# Side-chain swaps in a minibinder against a DUF4362 protein

The target is a DUF4362 domain-containing protein from Lachnospiraceae.

Target sequence: MDCSNPVKLLLSVSFDYTIEMAYQNNDILNTPDAKSINTGRLNLFIENVNNKISDCVFITTFGLDGPPTTSILKFDGNTISYTFDNSRYSKIPGDISSHKIKKIYTEKNKDGDNLIFTSYHAVTFDNVDYTIFNDFVFINVKRRY

Starting binder sequence: SEREELLKVAKEIREELIKKGVKIFQIITKDYTYIDDKGKEKSGRAKFIFHQPGQLIPIIVLN

Here is the predicted structure of the unmutated complex.
């Protein structure tokens, strides 16, 4: 996969991007019912960064309304970048930003007695902490929408 | 319906998060009420999960 220009890649993502397309593209993804798919690929990206092996992954979130949101983690062997499209909320066409990441870390979390999750974080050099993916486990829930 | 009411609540929470400039992951638990398909008022409790404003709104209905 040619990941030399993450901004250009995000501009080319179809407005009709589906879960099936994201799966075929080997994305790390959350479905609208908050299931987490392909978390192992994100763990591999983190391992590759630690071993100084270049890598590139797509993370796609499917919400209950609106189009999905895709972001890209890229490591060129030296620098990690996190690139995402904010245009749906900013209302600025092509509002894609790219940020240099100084570290990626994970946390194991619990929210009440209903939700356990591992959160994945990318921290910029000016200390903005992005939650880039969550691997959810639900307990004692009646249904998910 | 329950789903319609939960989506309405989720949109209201999302609007408030955007207004406050909240750009980080949030889990919000709220009680809600709705009118079922027989006209009866029902209630529940749900978690609303947001990665960044408007990216993910999973709704988890609690027992």
């Amino acid at each position: 996969m040619d990941c030399s220009n993450p901004v250009k890649l995000l501009l080319s993502v179809s407005f009709d991007y589906t879960i099936e397309m994201a799966y075929q593209n080997n994305d790390i993804l959350n479905t609208p019912d908050a299931k987490s798919i392909n978390t192992g690929r994100l763990n591999l990206f983190i391992e590759n960064v630690n071993n100084k092996i270049s890598d590139c992954v797509f993370i796609t979130t499917f919400g209950l309304d609106g189009p999905p949101t895709t972001s890209i983690l890229k490591f060129d062997g030296n620098t990690i970048s996190y690139t995402f499209d904010n245009s749906r909320y900013s209302k600025i066409p092509g509002d894609i930003s790219s940020h240099k990441i100084k570290k990626i870390y994970t946390e194991k979390n619990k929210d009440g007695d209903n939700l356990i999750f591992t959160s994945y974080h990318a921290v910029t050099f000016d200390n903005v902490d992005y939650t880039i993916f969550n691997d959810f486990v639900f307990i004692n829930v009646k249904r998910r929408y | 319906s329950e789903r319609e009411e939960l989506l309405k609540v989720a949109k209201e929470i999302r609007e408030e998060l955007i207004k406050k400039g909240v750009k980080i992951f949030q889990i919000i638990t709220k009680d809600y009420t709705y009118i079922d398909d027989k006209g009866k008022e029902k209630s529940g409790r749900a978690k609303f999960i947001f990665h960044q404003p408007g990216q993910l709104i999973p709704i988890i209905v609690l027992n």

All structures and binding outcomes here are computed predictions, and none has been checked by experiment.

1. Bearing the I49E swap, the binder is predicted to bind less strongly than the starting design, which remains the reference (the best design so far). In the binder's second strand, Ile49 rests against target Phe136. Glu49 keeps that contact and adds a hydrogen bond to target Asn134, but binder Phe25 and His51 lose their links to target Phe136 and Asn30, respectively. The new bond probably cannot repay the cost of putting a charge among hydrophobic groups.

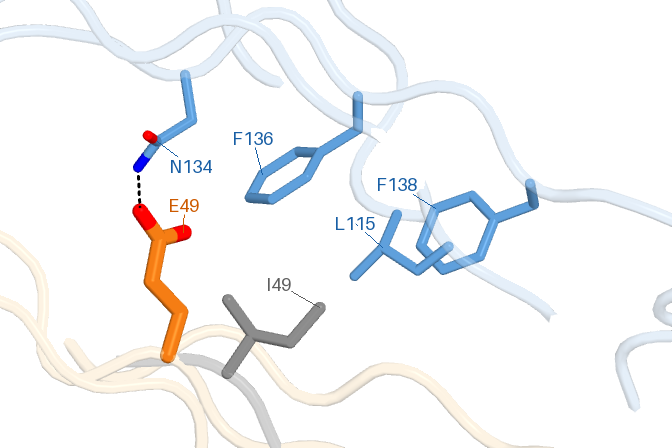
I49E beside target Leu115, Asn134, Phe136 and Phe138, with the old side chain gray, the new one orange and target residues blue. The close-ups each come from a single predicted structure, whose polar contacts are dashed; the text goes by what most predictions agree on, which may be fewer bonds.

2. Against the target, the T29A+P53R+L56F+I57Y form is predicted to perform far worse than the reference. The four original residues only graze the target. The mutant cannot be placed reliably, so there are no new contacts to explain the loss or single out a swap.

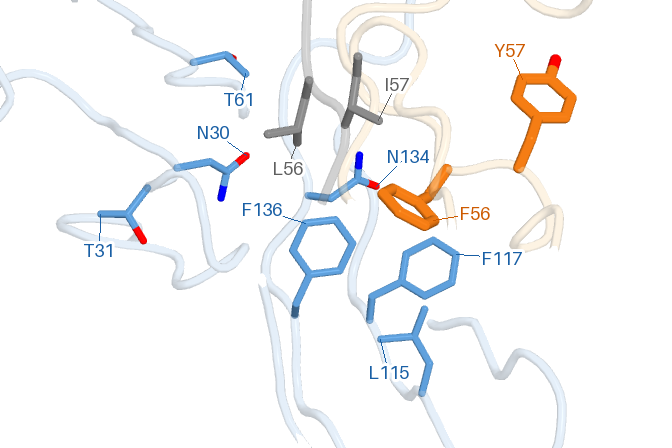
I57Y and L56F laid onto the reference pose, near target Asn30, Thr61, Phe117 and Phe136.

3. Given K11N+G54L, predicted binding drops. Binder position 11 just brushes target Asp65 either way. In a binder loop, Gly54's backbone hydrogen bond to target Arg88 gives way to Leu54 packing against target Tyr89. Its neighbors gain contacts, but the two links lost in mutant 1 disappear again. Glycine may suit this loop's shape better, though neither swap is tested alone.

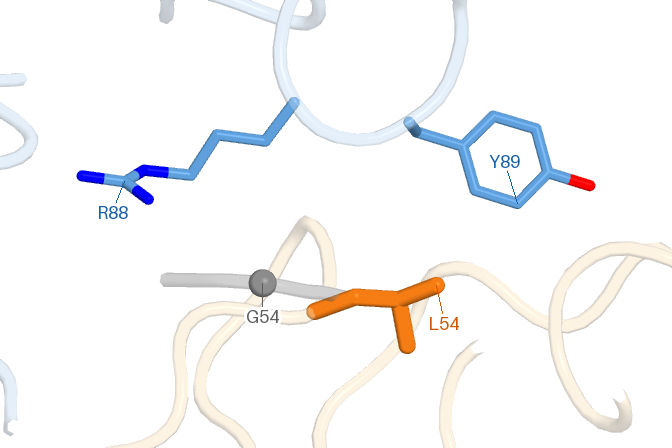
G54L beside target Arg88 and Tyr89.

4. The modelled complex bearing I24R+I57Q+P58A+V61L is likely tighter than the reference complex. Whereas binder Ile57 hardly reaches the target, Gln57 hydrogen-bonds to target Asn30, lies against Thr61 and Phe136, and pairs backbones with Leu64. Binder Arg24 only skims target Asp129, and binder Ala58 and Leu61 make less contact than their predecessors. The new contacts center on Gln57, but the credit belongs to the set. All four swaps enter the reference.

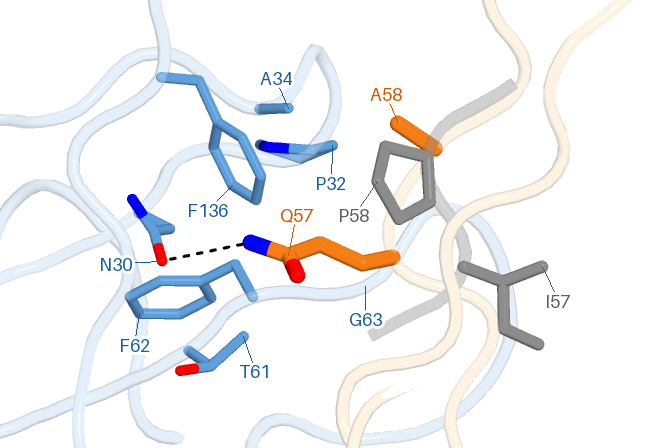
I57Q and P58A among target Asn30, Ala34, Thr61 and Phe136.

5. The predicted grip of the R24H+F25V+L56H+N63Q mutant loosens greatly. The binder adopts a different pose, with its His24 now at target Phe84, Asn86 and Tyr89. Binder Val25 keeps none of Phe25's packing against target Phe117, Thr131, Asn134 and Phe136, and binder position 56 leaves target Leu64 for Val128. Losing the aromatic ring may remove an anchor, although the other swaps could contribute.

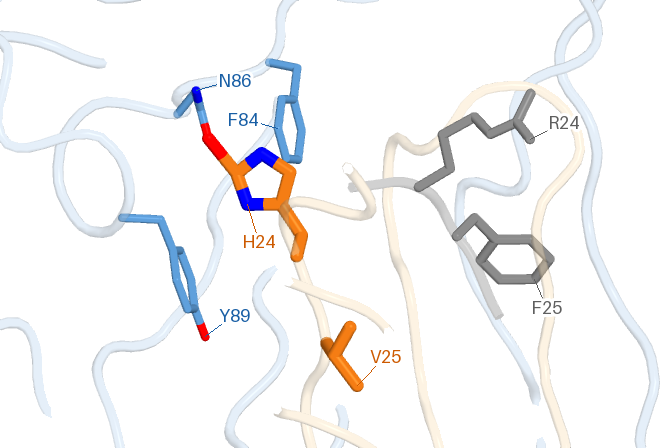
R24H and F25V, with the reference laid onto the new pose, near target Phe84, Asn86 and Tyr89.

6. For R24K+Q52E+L56Q+L61R, the model expects binding to fall steeply. In a shifted pose, binder Lys24 and Glu52 form hydrogen bonds to target Asp129 and Thr131. However, replacing binder Leu56 and Leu61 removes their packing against target Leu64 and Tyr145, along with their backbone hydrogen bonds. The new polar contacts seem a poor exchange for a well-seated third strand.

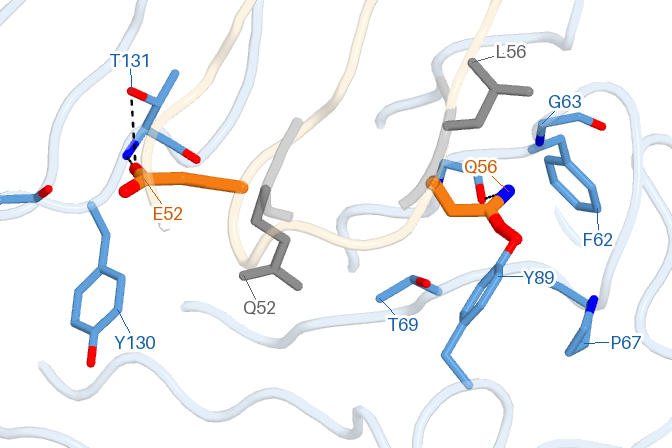
L56Q and Q52E, with the reference laid onto the new pose, near target Thr61, Thr69, Tyr130 and Thr131.

7. Bearing R24K+Q55N, the binder is predicted to bind more strongly. Its Lys24 settles against target Asp129. Binder Asn55, one carbon shorter than glutamine, keeps hydrogen bonds to target Thr69 and the Thr61 backbone while exchanging the backbone of Pro67 for that of Gly63. Binder Glu2 also gains a salt bridge to target Arg143, though some other contacts lapse. The smaller side chains may fit more neatly, and the pair is carried forward.

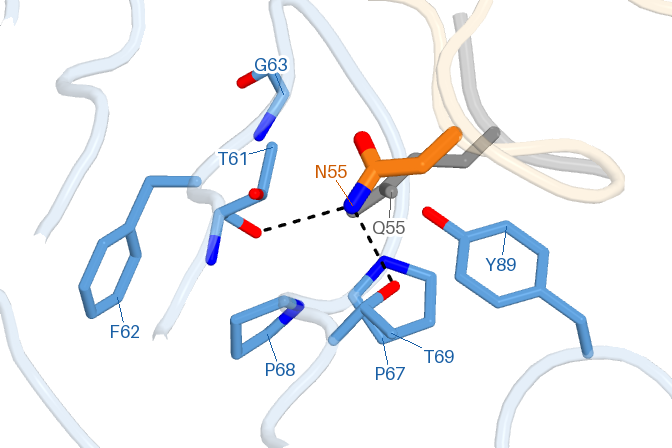
Q55N among target Thr61, Gly63, Pro67, Thr69 and Tyr89.

8. Against the target, the I49L form is predicted to perform better than the reference. Binder Ile49 now touches target Leu115 and Phe136, while Leu49 keeps both and also reaches Phe138. Leucine is the same size but branches farther from the backbone, which probably lets it fill this hydrophobic patch more fully. This mutant becomes the reference.

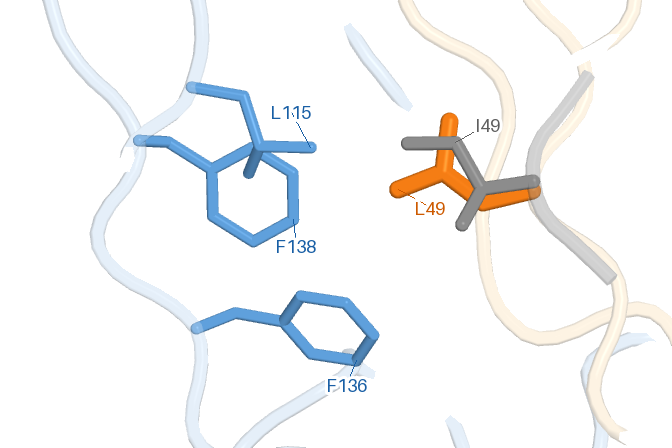
I49L beside target Leu115, Phe136 and Phe138.

9. Given K24R+F25M, computed binding drops sharply. The pose shifts, binder position 24 leaves target Asp129, and binder Met25 retains only target Phe117 of Phe25's partners. Arg24 was present in an earlier reference, so suspicion falls more on methionine, a flexible chain replacing a broad, flat ring. The paired swaps cannot prove this.

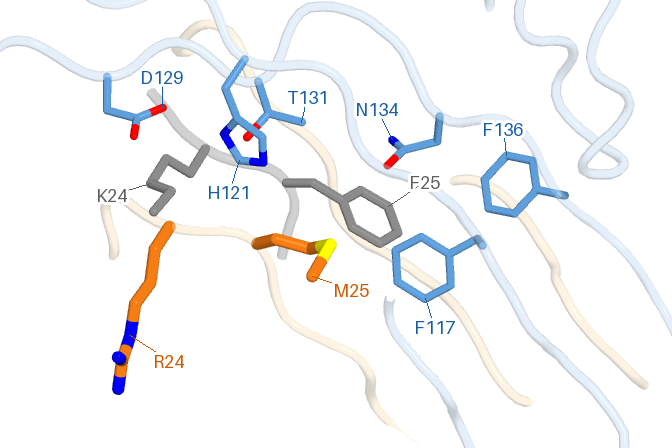
F25M and K24R near target Phe117, Asp129, Thr131, Asn134 and Phe136.

10. The modelled complex bearing R14L is likely much looser than the reference complex. From the binder's helix, Arg14 forms a salt bridge with target Asp65 and leans on Tyr89, whereas Leu14 makes no lasting contact. Binder Leu7 also loses touch with target Asp65. This single swap suggests that arginine's reach and positive charge help tether the helix.

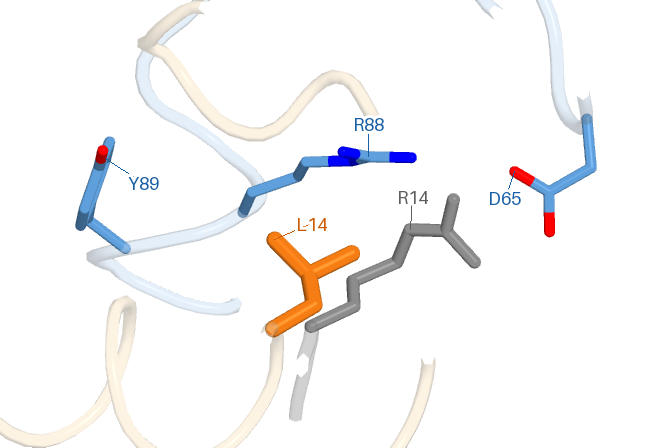
R14L near target Asp65, Arg88 and Tyr89.

11. The predicted grip of the K23I mutant loosens markedly. In a binder loop, Lys23 lies along target Val128 and Tyr130 and pairs its backbone with Thr131. Ile23 keeps only the Tyr130 contact. Isoleucine's branch close to the main chain may hinder that pairing, illustrating how a side-chain swap can cost a backbone bond.

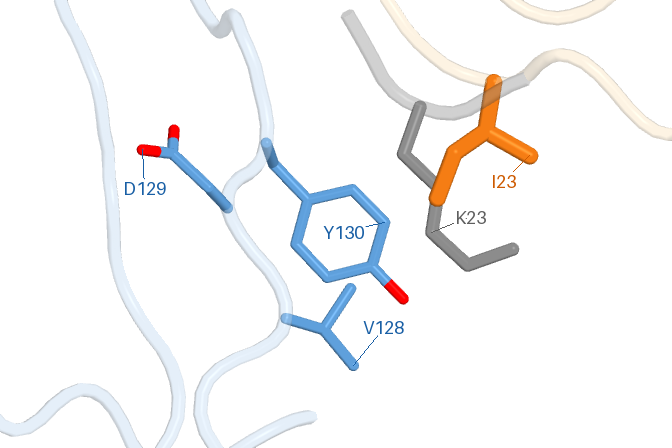
K23I beside target Val128, Asp129 and Tyr130.

12. For R3H+L6I+K47E+H51N, the model expects binding to fall a long way. In the reference, binder Arg3 and Leu6 meet target Tyr145, binder Lys47 forms a salt bridge with target Asp111, and binder His51 nestles against target Thr61, Thr69 and Ile132. Reversing the charge facing Asp111 could be costly, but the mutant yields no trustworthy pose in which to check this.

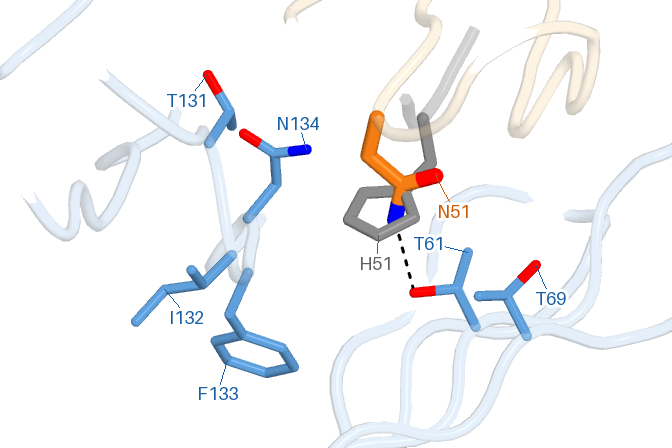
H51N near target Thr61, Thr69, Ile132 and Asn134.

13. Bearing L7I+R14K+L49V+Q57R, the binder is predicted to bind far less strongly. Its Lys14 preserves the salt bridge to target Asp65, although its Ile7 slips away from that residue. The smaller Val49 of the binder loses target Leu115 and Phe138, and binder Arg57 and Phe25 both lack the former contacts with target Phe136. Thinner coverage of this hydrophobic patch is a plausible shared cause.

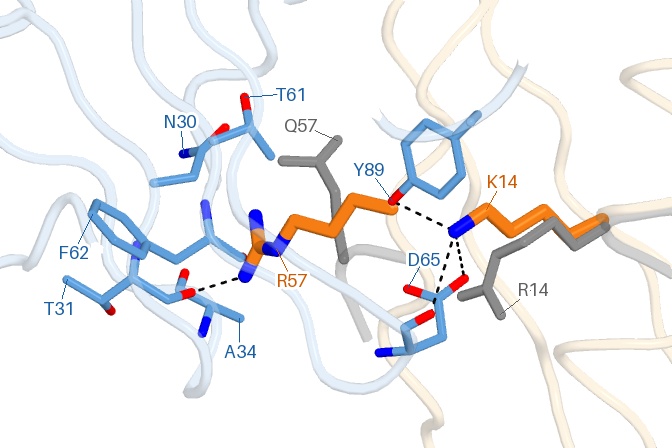
Q57R and R14K, with the reference laid onto the new pose, near target Asn30, Thr61, Asp65 and Tyr89.

14. Against the target, the L7E+G54D form is predicted to perform much worse than the reference. Binder Leu7 rests on target Asp65, but Glu7 moves to target Leu64, perhaps because like charges repel. Binder Asp54 makes only glancing contact. The pose shifts, breaking the backbone bond between binder Lys23 and target Thr131. Either swap could be responsible.

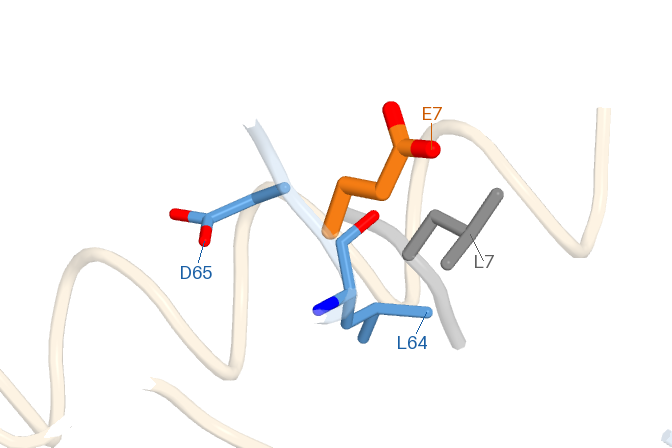
L7E beside target Leu64 and Asp65.

15. Given L6Y+K24M, predicted binding drops heavily. Binder Tyr6 fails to keep Leu6's contact with target Tyr145, and in the shifted pose binder position 24 meets target Tyr89 instead of Asp129. The binder's helix also loses contacts at Glu2, Arg3 and Leu7. Added bulk at position 6 or lost charge at position 24 might drive the movement.

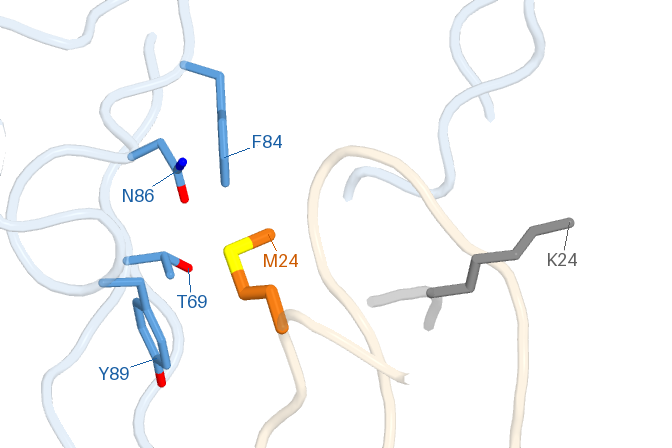
K24M, with the reference laid onto the new pose, near target Thr69, Phe84, Asn86 and Tyr89.

16. The modelled complex bearing L49M is likely far looser than the reference complex. Binder Met49 keeps target Phe136 but trades Leu115 and Phe138 for Phe117 and Asn134. The pose shifts, and binder Phe25 loses target Asn134 and Phe136. The longer, unbranched chain appears to intrude on Phe25's site, suggesting that hydrophobicity alone is not enough here.

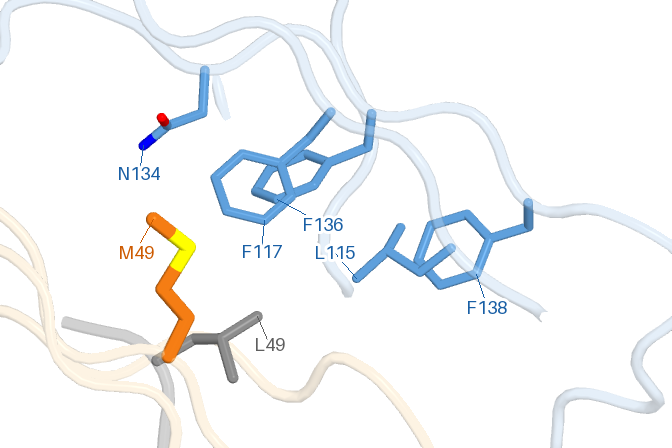
L49M among target Leu115, Phe117, Asn134, Phe136 and Phe138.

17. The predicted grip of the R3F mutant neither tightens nor loosens appreciably. Near the start of the binder's helix, Arg3 and Phe3 both lie against target Tyr145. That ring seems to accept either partner, so a charge is probably unnecessary here. The reference keeps Arg3.

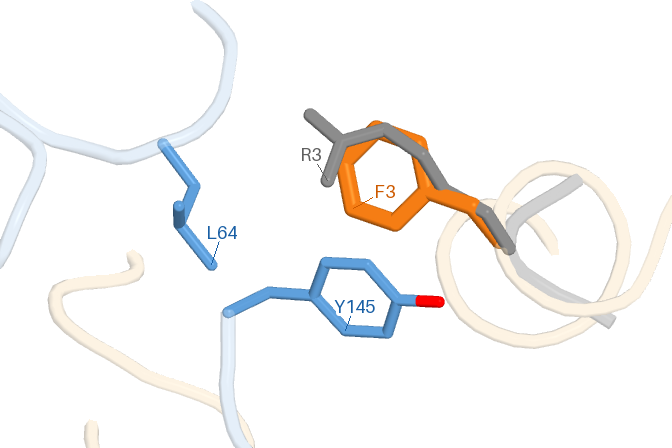
R3F near target Leu64 and Tyr145.

18. For K24E+F25M+R45K+H51A, the model expects binding to fall sharply. Binder Glu24 loses target Asp129, possibly through repulsion, and binder Met25 again holds only target Phe117. Binder Ala51 gives up histidine's packing and scarcely reaches target Thr61, while binder position 45 has no stable contact either way. With several interactions weakened together, no single swap can take the blame.

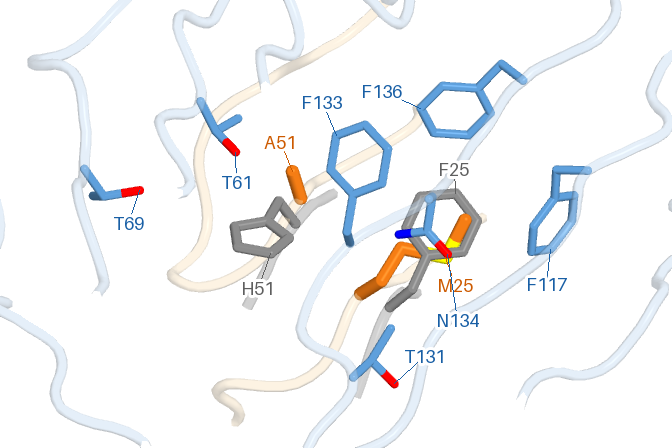
F25M and H51A near target Thr61, Thr69, Phe117, Thr131 and Phe136.

19. Bearing R14G+K23E+A58F+I60R, the binder is predicted to bind much less strongly. Its Gly14 and Glu23 forfeit the contacts highlighted by mutants 10 and 11. In the shifted pose, binder Phe58 meets target Leu64 instead of Phe138, and binder Arg60 loses Ile60's packing against target Asn114, Phe138 and Val141. These combined losses probably unseat the binder, and the reference stands.

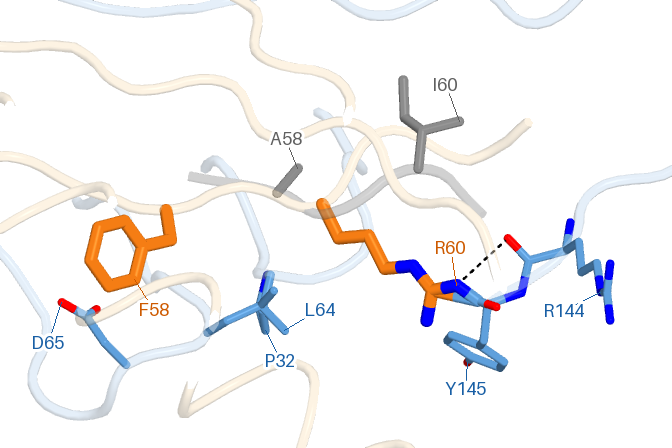
I60R and A58F, with the reference laid onto the new pose, near target Pro32, Leu64, Asp65, Arg144 and Tyr145.

The best design overall is mutant 8, which carries I24K+I49L+Q55N+I57Q+P58A+V61L relative to the start. It is predicted to bind far better than the starting design, and its interface is modelled with confidence.

Final binder sequence: SEREELLKVAKEIREELIKKGVKKFQIITKDYTYIDDKGKEKSGRAKFLFHQPGNLQAIILLN

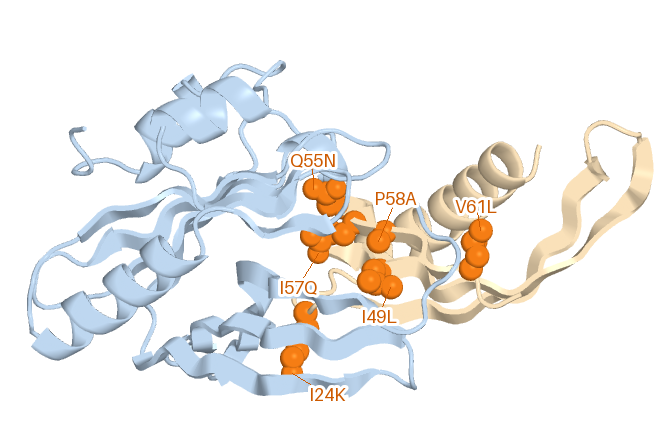
The whole final complex, with the target pale blue, the binder pale orange and side chains that differ from the start as orange spheres.

The predictions favor a binder that closely covers the hydrophobic patch of target Leu115, Phe117, Phe136 and Phe138. On the binder, that means leucine at position 49, where single swaps show it outdoing isoleucine and methionine, and probably an aromatic ring at 25, supported by Ala58 and Ile60. Single swaps also favor the long, positive side chains of binder Arg14, facing target Asp65, and binder Lys23, lying along target Val128 and Tyr130.

Evidence from grouped swaps is less certain. It favors amides at binder positions 55 and 57 for hydrogen bonds around target Thr69 and Asn30, with binder Leu56 and Leu61 seating the third strand. It also supports keeping binder His51 against target Thr61, and binder Lys24 and Lys47 beside target Asp129 and Asp111. Binder position 3 accepts either arginine or phenylalanine.

The predictions disfavor glutamate or methionine at binder position 49 and shorter hydrophobic residues at 14 and 23. More tentatively, they argue against replacing binder Phe25 or Gly54, placing acidic groups opposite the target's aspartates, and giving up established packing or backbone pairing for a new hydrogen bond.